# Editing an antibody interface with a KilA-N domain-containing protein

The target was a KilA-N domain-containing protein from Enterobacteriaceae: MNNLMVIDGIEVRRDAYGRYSLNDLHRAAGSLDKHKPAFWLRNEQTERLISELQICNSVNIEPVNVIRGGNNQGTYVCKELVYAYAMWIPELLKLLDTVH

The starting antibody Fv, numbered sequentially along each chain, was: VH: QVQLVQSGAEVKKPGASVKVSCKASGYTSDDVDIHWVRQAPGQRLEWMGWIVLYIPVTRYSQKFQDRVTITRDTSTTTAYMELSSLRSEDTAVYYCALQEFDEDGSYINIWGQGTMVTVSS VL: DIVMTQSPDSLAVSLGERATINCKSSQSLLDTNNQKNALAWYQQKPGQPPNLLIYWASTRASGVPDRFSGSGSGTDFTLTISSLQAEDVAVYYCHQYWNDPVTFGGGTKVEIK

Predicted starting complex, target first:
């Protein structure tokens, strides 16, 4: 079930497996260069978290996917990684709290 | 100056495997893919797959998915393509190619020099 | 997959004359985010890797001579060499990067008549 997520007027797109667009989350958080998804994804801590999720994922869905074509290009991540990204960006974490 | 440097030519027997390396340097984008494309003598370019250099995501051609494995080492910015169960029709030049994703571009710009793989009994 | 069809398969042109190569895609290559067509043209000389000539259908890559031009939109694209030179003898490929997987045309061999 893939409910629509809207943060600060920005729709956070979902892929076919319900993963969330990091690119849309970045935009919702203000699009600051220091918060680019690519920088966060290259962090050693993020790499370890992705590896742990790959091993422990009971639903057998990869925690990260990349769409390289079409209108919905970007990096899509599971819900656990959305919260991890939000913890890296205090402004986004505050926005996520107000939605819930 | 963007550069892709591939490992040297290989001669293999049918049934063996080959692993070709591709080291990328000089690109400026934080988001890049390495593509693997082969070309048999006198034939068209044939796409095999891609890997995101900094994220563990790969995509394979349906034709090759049972025999090809693409990997990378982010610390050396190197991609690898391993093709198993080789046969004579796998004789080709194997290219890597860089696709940078930035504000103005998502096209393949730079190609490696190519690695000749010859499969003969 | 987007099928890329080039025509002709080979082309013989006198020095200084115009060479025209066509490429047709099975789907539109228009990137609706930036309103550009995700089509590139490559030149490949014997024993060499492909070399980028044109991207976004009509933008000439750095260092590419003015005699090379690209045109077209949607599904129909053209590479034109306005005055063929001896060093232009090569195989030319169109290439789409709109949808995964990326795909290539079958190539057009250009020779001197």
């Amino acid at each position: 079930m893939n409910n629509l997520m809207v943060i600060d007027g920005i729709e956070v797109r979902r892929d076919a497996y319900g993963r969330y667009s990091l690119n849309d989350l970045h935009r919702a958080a203000g699009s600051l260069d220091k918060h680019k998804p690519a920088f966060w994804l290259r962090n050693e801590q993020t790499e370890r978290l992705i590896s742990e999720l790959q091993i422990c994922n009971s639903v057998n869905i990869e925690p990260v996917n990349v769409i390289r074509g079409g209108n919905n290009q970007g990096t899509y991540v599971c819900k656990e990684l959305v919260y991890a990204y939000a913890m890296w960006i205090p402004e986004l974490l505050k926005l996520l709290d107000t939605v819930h | 100056q963007v550069q892709l440097v591939q490992s040297g030519a290989e001669v293999k027997k049918p049934g063996a495997s080959v692993k070709v390396s591709c080291k990328a340097s000089g690109y400026t984008s934080d988001d890049v893919d390495i593509h693997w494309v082969r070309q048999a003598p006198g034939q068209r370019l044939e796409w095999m797959g891609w890997i995101v250099l900094y994220i563990p995501v790969t995509r394979y051609s349906q034709k090759f998915q049972d025999r090809v494995t693409i990997t990378r080492d982010t610390s050396t910015t190197t991609a690898y393509m391993e093709l198993s169960s080789l046969r004579s029709e796998d004789t080709a030049v194997y290219y890597c190619a860089l696709q940078e994703f930035d504000e103005d571009g998502s096209y393949i710009n730079i190609w490696g020099q190519g690695t000749m793989v010859t499969v003969s009994s | 997959d987007i099928v890329m069809t080039q025509s002709p398969d080979s082309l013989a042109v006198s020095l200084g004359e115009r060479a025209t190569i066509n490429c047709k895609s099975s789907q539109s290559l228009l990137d609706t985010n930036n309103q550009k067509n995700a089509l590139a043209w490559y030149q490949q000389k014997p024993g060499q890797p492909p070399n980028l000539l044109i991207y976004w259908a009509s933008t000439r890559a750095s260092g590419v001579p003015d005699r090379f031009s690209g045109s077209g939109s949607g599904t129909d694209f053209t590479l034109t060499i306005s005055s063929l030179q001896a060093e232009d003898v090569a195989v030319y490929y169109c290439h789409q990067y709109w949808n995964d997987p990326v795909t290539f045309g079958g190539g057009t061999k250009v020779e001197i008549k």

All structures and outcomes were computed rather than measured, with each effect inferred by comparing how modelled interfaces scored.

## CDR-H2 and the light-chain CDR-L3

The first mutant carried heavy-chain p.Tyr54Leu, in CDR-H2. In the starting design, which served as the incumbent, Tyr54 lay against the target's helical residue Arg42. The mutant was strongly disfavored by the calculation. It could not be placed reliably on the target, so its contacts were unknown. An aromatic ring offers arginine a flat, electron-rich face, and leucine's hydrophobic bulk was probably no substitute.

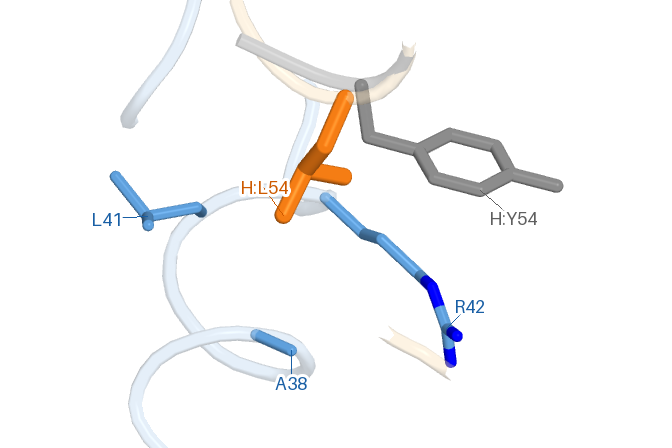
Heavy-chain p.Tyr54Leu near target Ala38, Leu41 and Arg42, with the old side chain gray, the new one orange and target residues blue. Dashes in these pictures mark polar contacts in a single prediction; some don't hold up in repeat predictions, and the text doesn't count them.

Heavy-chain p.Arg59Thr altered another CDR-H2 residue, which donated a hydrogen bond to the backbone of Val66 in a target strand. This mutant was predicted to bind much worse, and no dependable complex emerged. Threonine can also donate a hydrogen bond, but it probably lacked the reach.

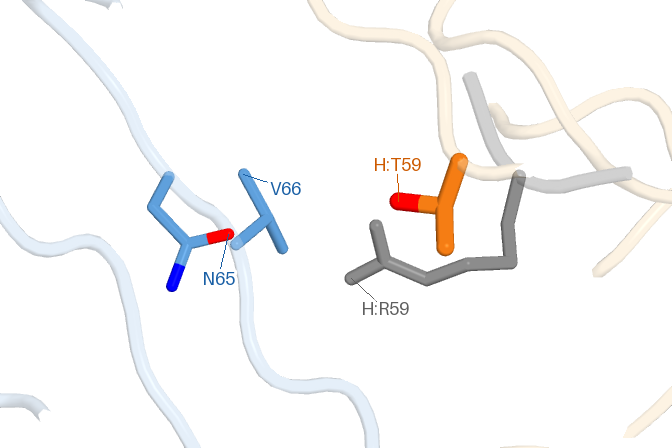
Heavy-chain p.Arg59Thr beside target Asn65 and Val66.

Heavy-chain p.Tyr54Ser replaced the ring resting on target Arg42 with a small hydroxyl-bearing side chain. The mutant came out behind in the prediction, though less severely than the leucine mutant. Its position on the target was uncertain. A hydroxyl without the ring was apparently insufficient, although nothing in the models explained why serine cost less than leucine.

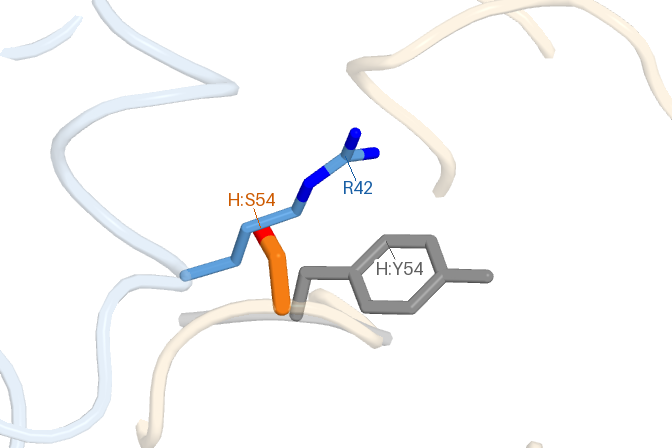
Heavy-chain p.Tyr54Ser beside target Arg42.

The next mutant combined heavy-chain p.Val57Ile with light-chain p.Trp98Tyr. Val57 nestled against target Val64 and Val66. Trp98, in CDR-L3, covered Gly70 and Asn71 of a target loop and shared a backbone-to-backbone hydrogen bond with Gly70. By the score, the pair was far inferior. No trustworthy pose was found. The extra carbon of isoleucine may have crowded the strand, or the smaller ring may have covered the loop poorly, but the effects could not be separated.

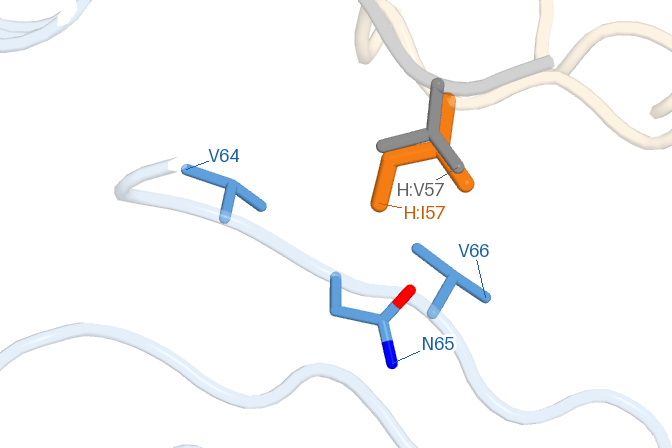
Heavy-chain p.Val57Ile laid onto the incumbent's pose, with target Val64, Asn65 and Val66.

Heavy-chain p.Tyr54Asp/p.Val57Ala changed both the tyrosine against target Arg42 and the valine against target Val64 and Val66. The calculation disfavored this mutant by a wide margin and gave it no convincing orientation. Both edits removed packing surface, so either could have been responsible.

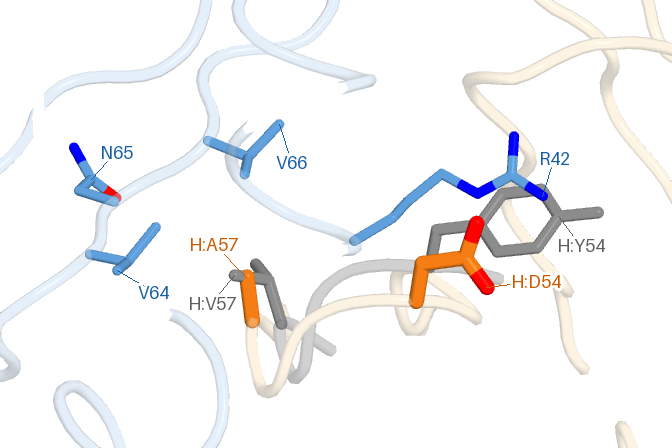
Heavy-chain p.Tyr54Asp/p.Val57Ala with target Arg42, Val64, Asn65 and Val66.

Heavy-chain p.Tyr54Asp was then tried alone, placing a negative charge where the ring had met target Arg42. It came out far behind in the prediction, again without a reliable pose. The aspartate was therefore enough to cause a large loss, which left the effect of Ala57 unknown. Opposite charges pair only when geometry permits, and this short side chain probably could not make up for the missing ring.

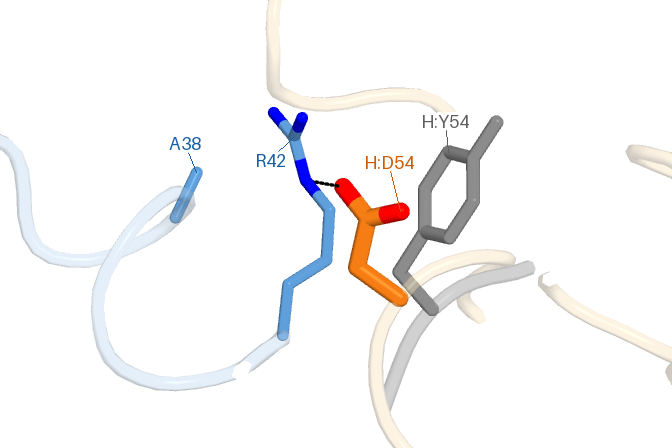
Heavy-chain p.Tyr54Asp near target Ala38 and Arg42.

Heavy-chain p.Val57Tyr was paired with light-chain p.Asn99Lys. The valine had touched target Val64 and Val66, while the CDR-L3 asparagine had hydrogen-bonded to the backbone of target Gly70. Predicted binding was worse, and the arrangement of the complex remained unresolved. Tyrosine may have been too bulky for the strand, or lysine unwelcome near a loop bearing target Arg68.

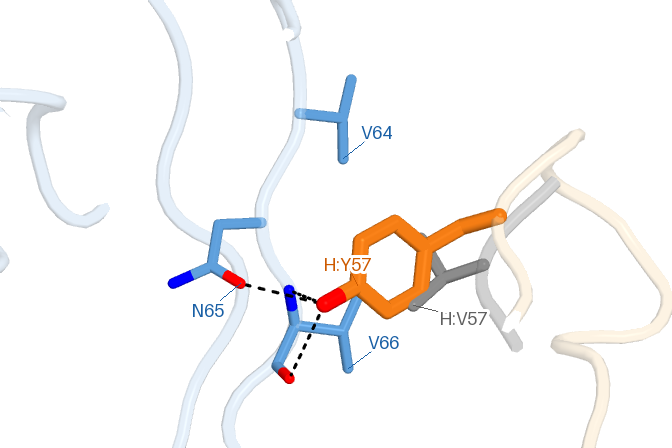
Heavy-chain p.Val57Tyr facing target Val64, Asn65 and Val66.

With heavy-chain p.Arg59Ser, a short polar residue replaced the arginine that reached the backbone of target Val66. The mutant was markedly inferior by the score. It could not be positioned with confidence, and like threonine, serine probably fell short of the strand.

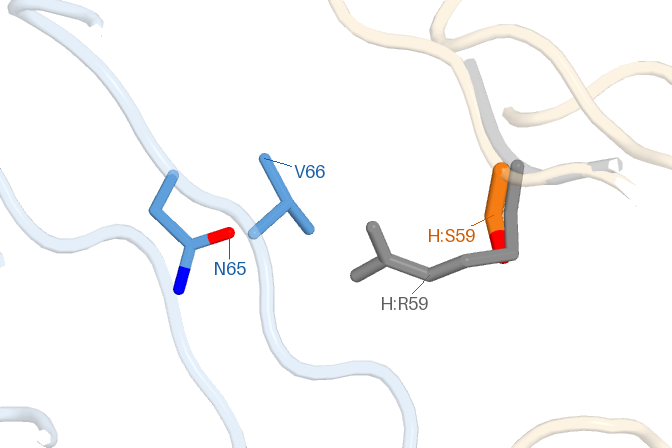
Heavy-chain p.Arg59Ser beside target Asn65 and Val66.

Heavy-chain p.Tyr54Ile exchanged the ring on target Arg42 for a branched aliphatic group. This mutant was predicted to bind far worse and yielded no credible pose. Together with the leucine result, it suggested that the site needed tyrosine's shape or aromatic character more than general hydrophobicity.

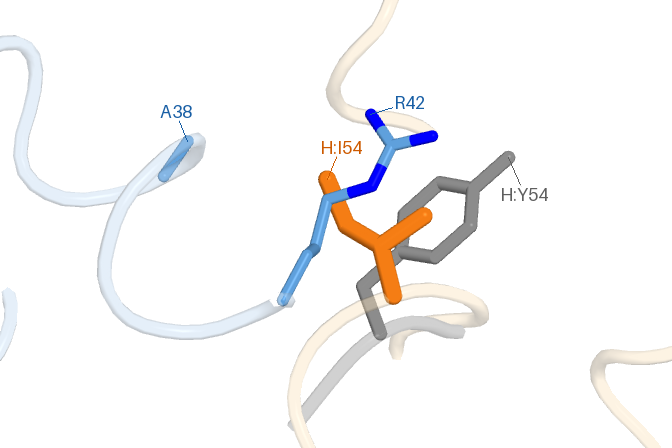
Heavy-chain p.Tyr54Ile laid onto the incumbent's pose, with target Ala38 and Arg42.

Heavy-chain p.Arg59Gly removed the side chain that bonded to the backbone of target Val66. The calculation heavily disfavored it, leaving its contacts undetermined. Threonine, serine and glycine all lacked arginine's length and positive charge, and either property could have mattered.

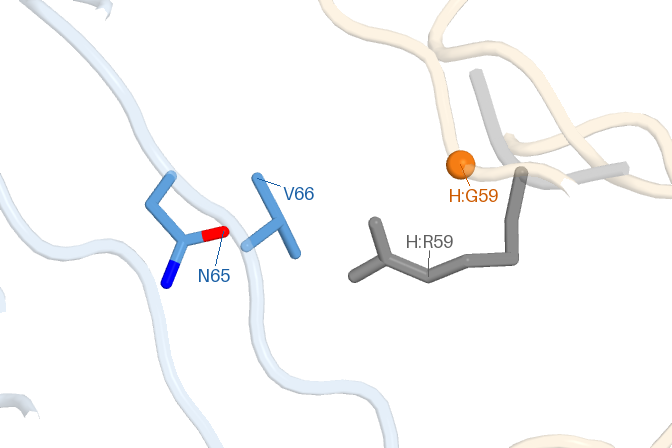
Heavy-chain p.Arg59Gly beside target Asn65 and Val66.

## The loops around target residues 68 to 73

Light-chain p.Thr32Leu/p.Trp98Leu edited two partners of the same target loop. Thr32, in CDR-L1, hydrogen-bonded to target Asn71, while Trp98 lay over Gly70 and Asn71 and bonded to the Gly70 backbone. The mutant fell well behind in the prediction, and no pose could be trusted. Leucine offered neither threonine's hydroxyl nor tryptophan's broad face, and either loss might have loosened the hold on the loop.

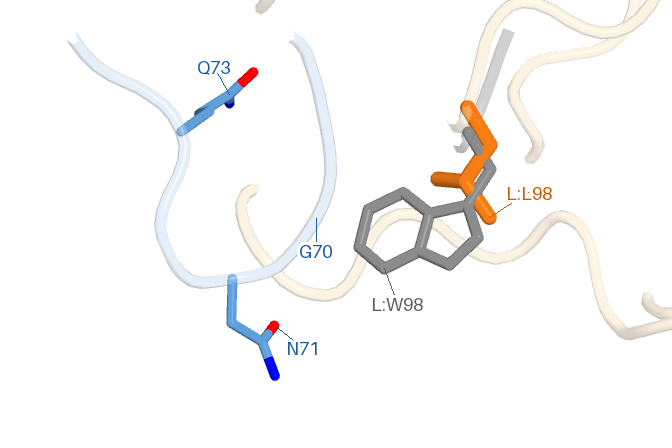
Light-chain p.Trp98Leu with target Gly70, Asn71 and Gln73.

In light-chain p.Asp31Asn/p.Asn99Pro, the edits fell on a CDR-L1 aspartate that only grazed target Gln73 and on the asparagine bonded to the backbone of target Gly70. The mutant was roughly level with the incumbent by the score and was not kept. Asn31 brushed target Gly70, and Pro99 made no lasting contact.

Elsewhere, heavy-chain Arg72 gained a salt bridge with target Glu47, the backbone of heavy-chain Glu103 bonded to target Gln73, and light-chain Trp98 packed against target Gly69. Two hydrogen bonds disappeared, those from heavy-chain Arg59 to target Val66 and from light-chain Trp98 to target Gly70. Gains and losses may have cancelled. The result also suggested that the value of Arg59 lay in more than that single bond.

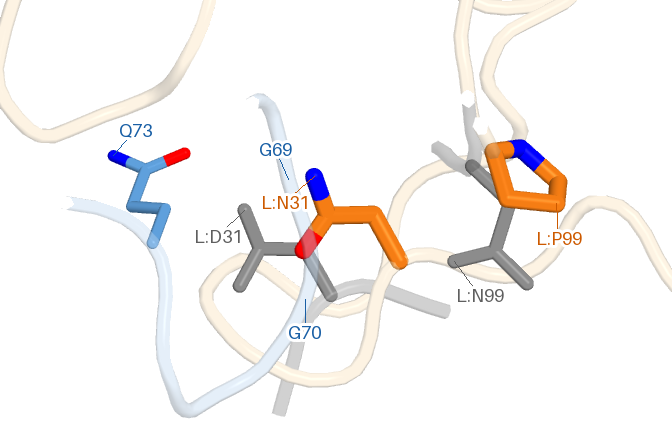
Light-chain p.Asp31Asn/p.Asn99Pro with target Gly69, Gly70 and Gln73.

Heavy-chain p.Glu103Asp shortened an acidic CDR-H3 residue that had no persistent contact with the target. The mutant was favored by the calculation and became the incumbent. Asp103 made no steady contact either, so the contacts did not explain the gain. An effect on loop conformation was possible but unproven.

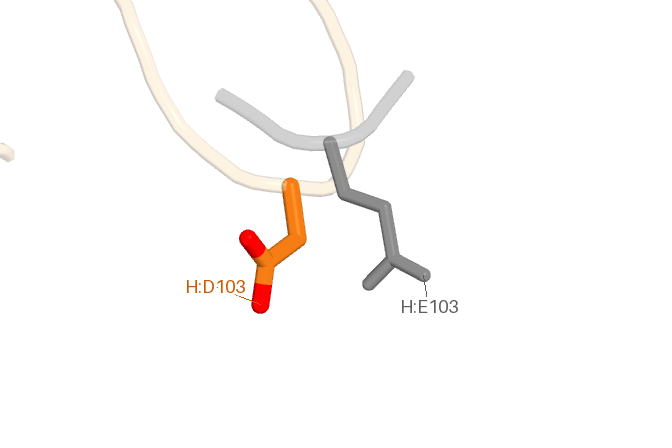
Heavy-chain p.Glu103Asp, with no target residue close enough to be drawn.

On that background, light-chain p.Ala38Glu lengthened a CDR-L1 residue that had made no regular contact with the target. The mutant was predicted to bind better, and the edit was carried forward. Glu38 formed hydrogen bonds to the backbone of target Gly70 and to Gln73. Nearby, light-chain Asp31 gained a bond to target Gln73, while the backbone of light-chain Thr32 bonded to target Asn71 and light-chain Asn33 to the Asn71 backbone. The carboxylate probably reached donors that alanine could not, settling the target loop against the rest of CDR-L1.

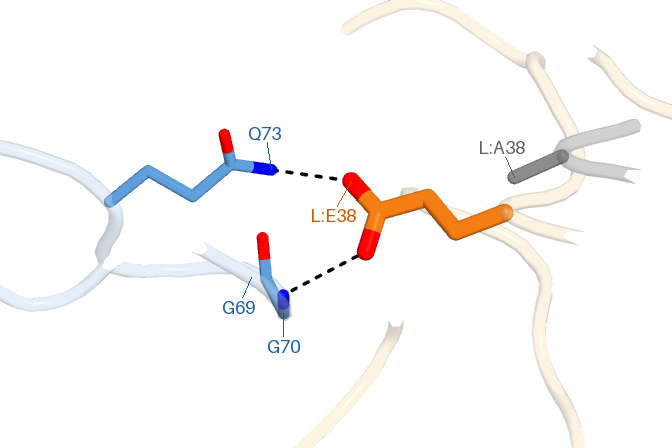
Light-chain p.Ala38Glu with target Gly69, Gly70 and Gln73.

## CDR-H2 beside the target helix

Heavy-chain p.Ile55Val was combined with light-chain p.Tyr97Phe. Ile55 rested on target Leu41, and Tyr97, in CDR-L3, only skimmed target Arg68 and Gly69. The pair came out ahead in the prediction, and both edits passed into the new incumbent. Val55 touched target Val64 as well as Leu41, heavy-chain Val52 now met target Val66, and Phe97 remained as peripheral as the tyrosine. The smaller valine may have let CDR-H2 sit closer to this hydrophobic patch, but neither edit was tested alone.

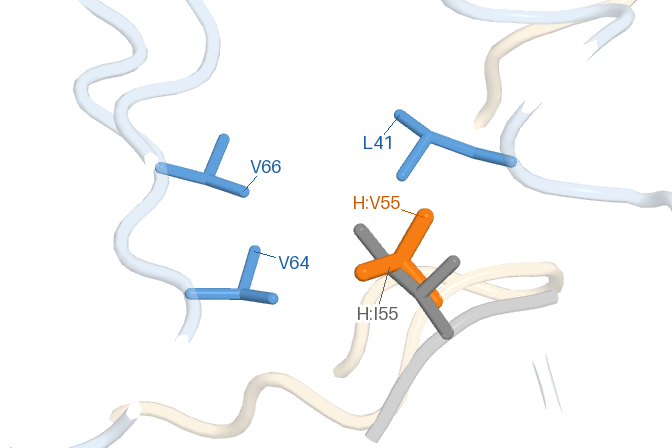
Heavy-chain p.Ile55Val with target Leu41, Val64 and Val66.

Heavy-chain p.Tyr54Lys put a flexible, positively charged side chain in place of the ring against target Arg42. The mutant was inferior by the score and was set aside. Lys54 no longer packed against Arg42 and made only glancing contact with target Leu41. Charge repulsion may have contributed, but loss of the ring was the feature shared by every replacement at this position.

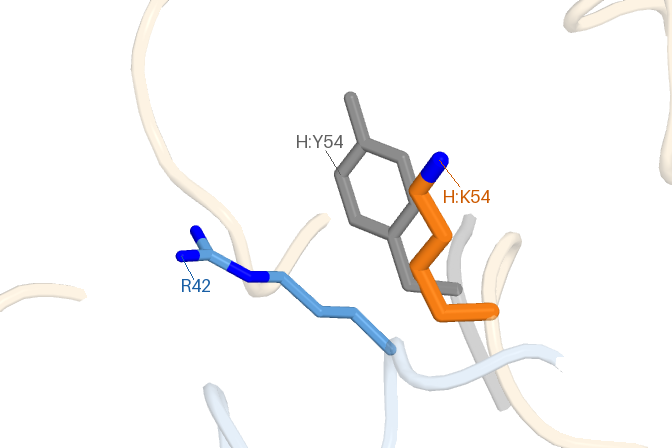
Heavy-chain p.Tyr54Lys beside target Arg42.

## The interface as a whole

The best design carried heavy-chain p.Ile55Val/p.Glu103Asp and light-chain p.Ala38Glu/p.Tyr97Phe. It was predicted to bind far better than the starting Fv, with a confidently modelled interface.

Its sequence was: VH: QVQLVQSGAEVKKPGASVKVSCKASGYTSDDVDIHWVRQAPGQRLEWMGWIVLYVPVTRYSQKFQDRVTITRDTSTTTAYMELSSLRSEDTAVYYCALQEFDDDGSYINIWGQGTMVTVSS VL: DIVMTQSPDSLAVSLGERATINCKSSQSLLDTNNQKNELAWYQQKPGQPPNLLIYWASTRASGVPDRFSGSGSGTDFTLTISSLQAEDVAVYYCHQFWNDPVTFGGGTKVEIK

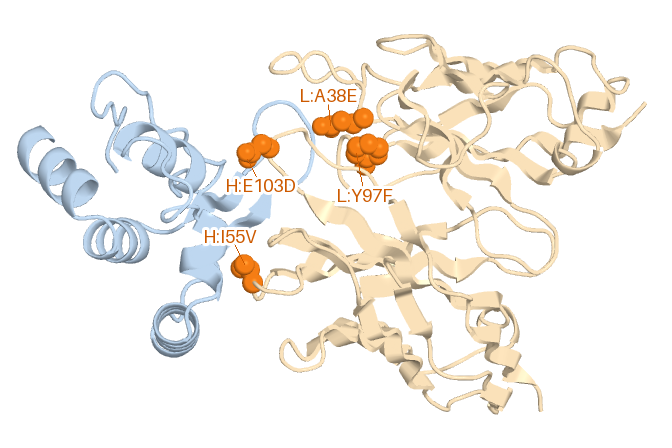
The whole final complex, with the target pale blue, the binder pale orange and side chains that differ from the start as orange spheres.

At the target helix, the predictions favored heavy-chain Tyr54 against Arg42 over the aliphatic, small polar and charged alternatives, although no other aromatic residue was tried. Heavy-chain Asp30 supplied a salt bridge to Arg42 and packed against target Phe39. Target Arg68 was likewise met by acids and rings, namely heavy-chain Asp31, Asp33, Trp50 and Phe101. These supporting residues were never edited, so their roles rested on modelled contacts alone.

The target's hydrophobic surface of Leu41, Ile50, Val64 and Val66 was matched by compact nonpolar residues: heavy-chain Val52, Val55, Pro56 and Val57. Beside them, the predictions favored the long, basic heavy-chain Arg59, which in the final model bonded to target Asn65 and the Val66 backbone.

Along the target loop at Gly70, Asn71 and Gln73, the favored arrangement was the broad face of light-chain Trp98 with hydrogen-bonding partners at light-chain positions 31, 32, 33 and especially 38, where glutamate was preferred to alanine. The calculations argued most clearly against removing the ring at heavy-chain 54 or putting a small residue at heavy-chain 59. They also counseled caution in replacing heavy-chain Val57 or light-chain Trp98, though those residues were changed only alongside other edits.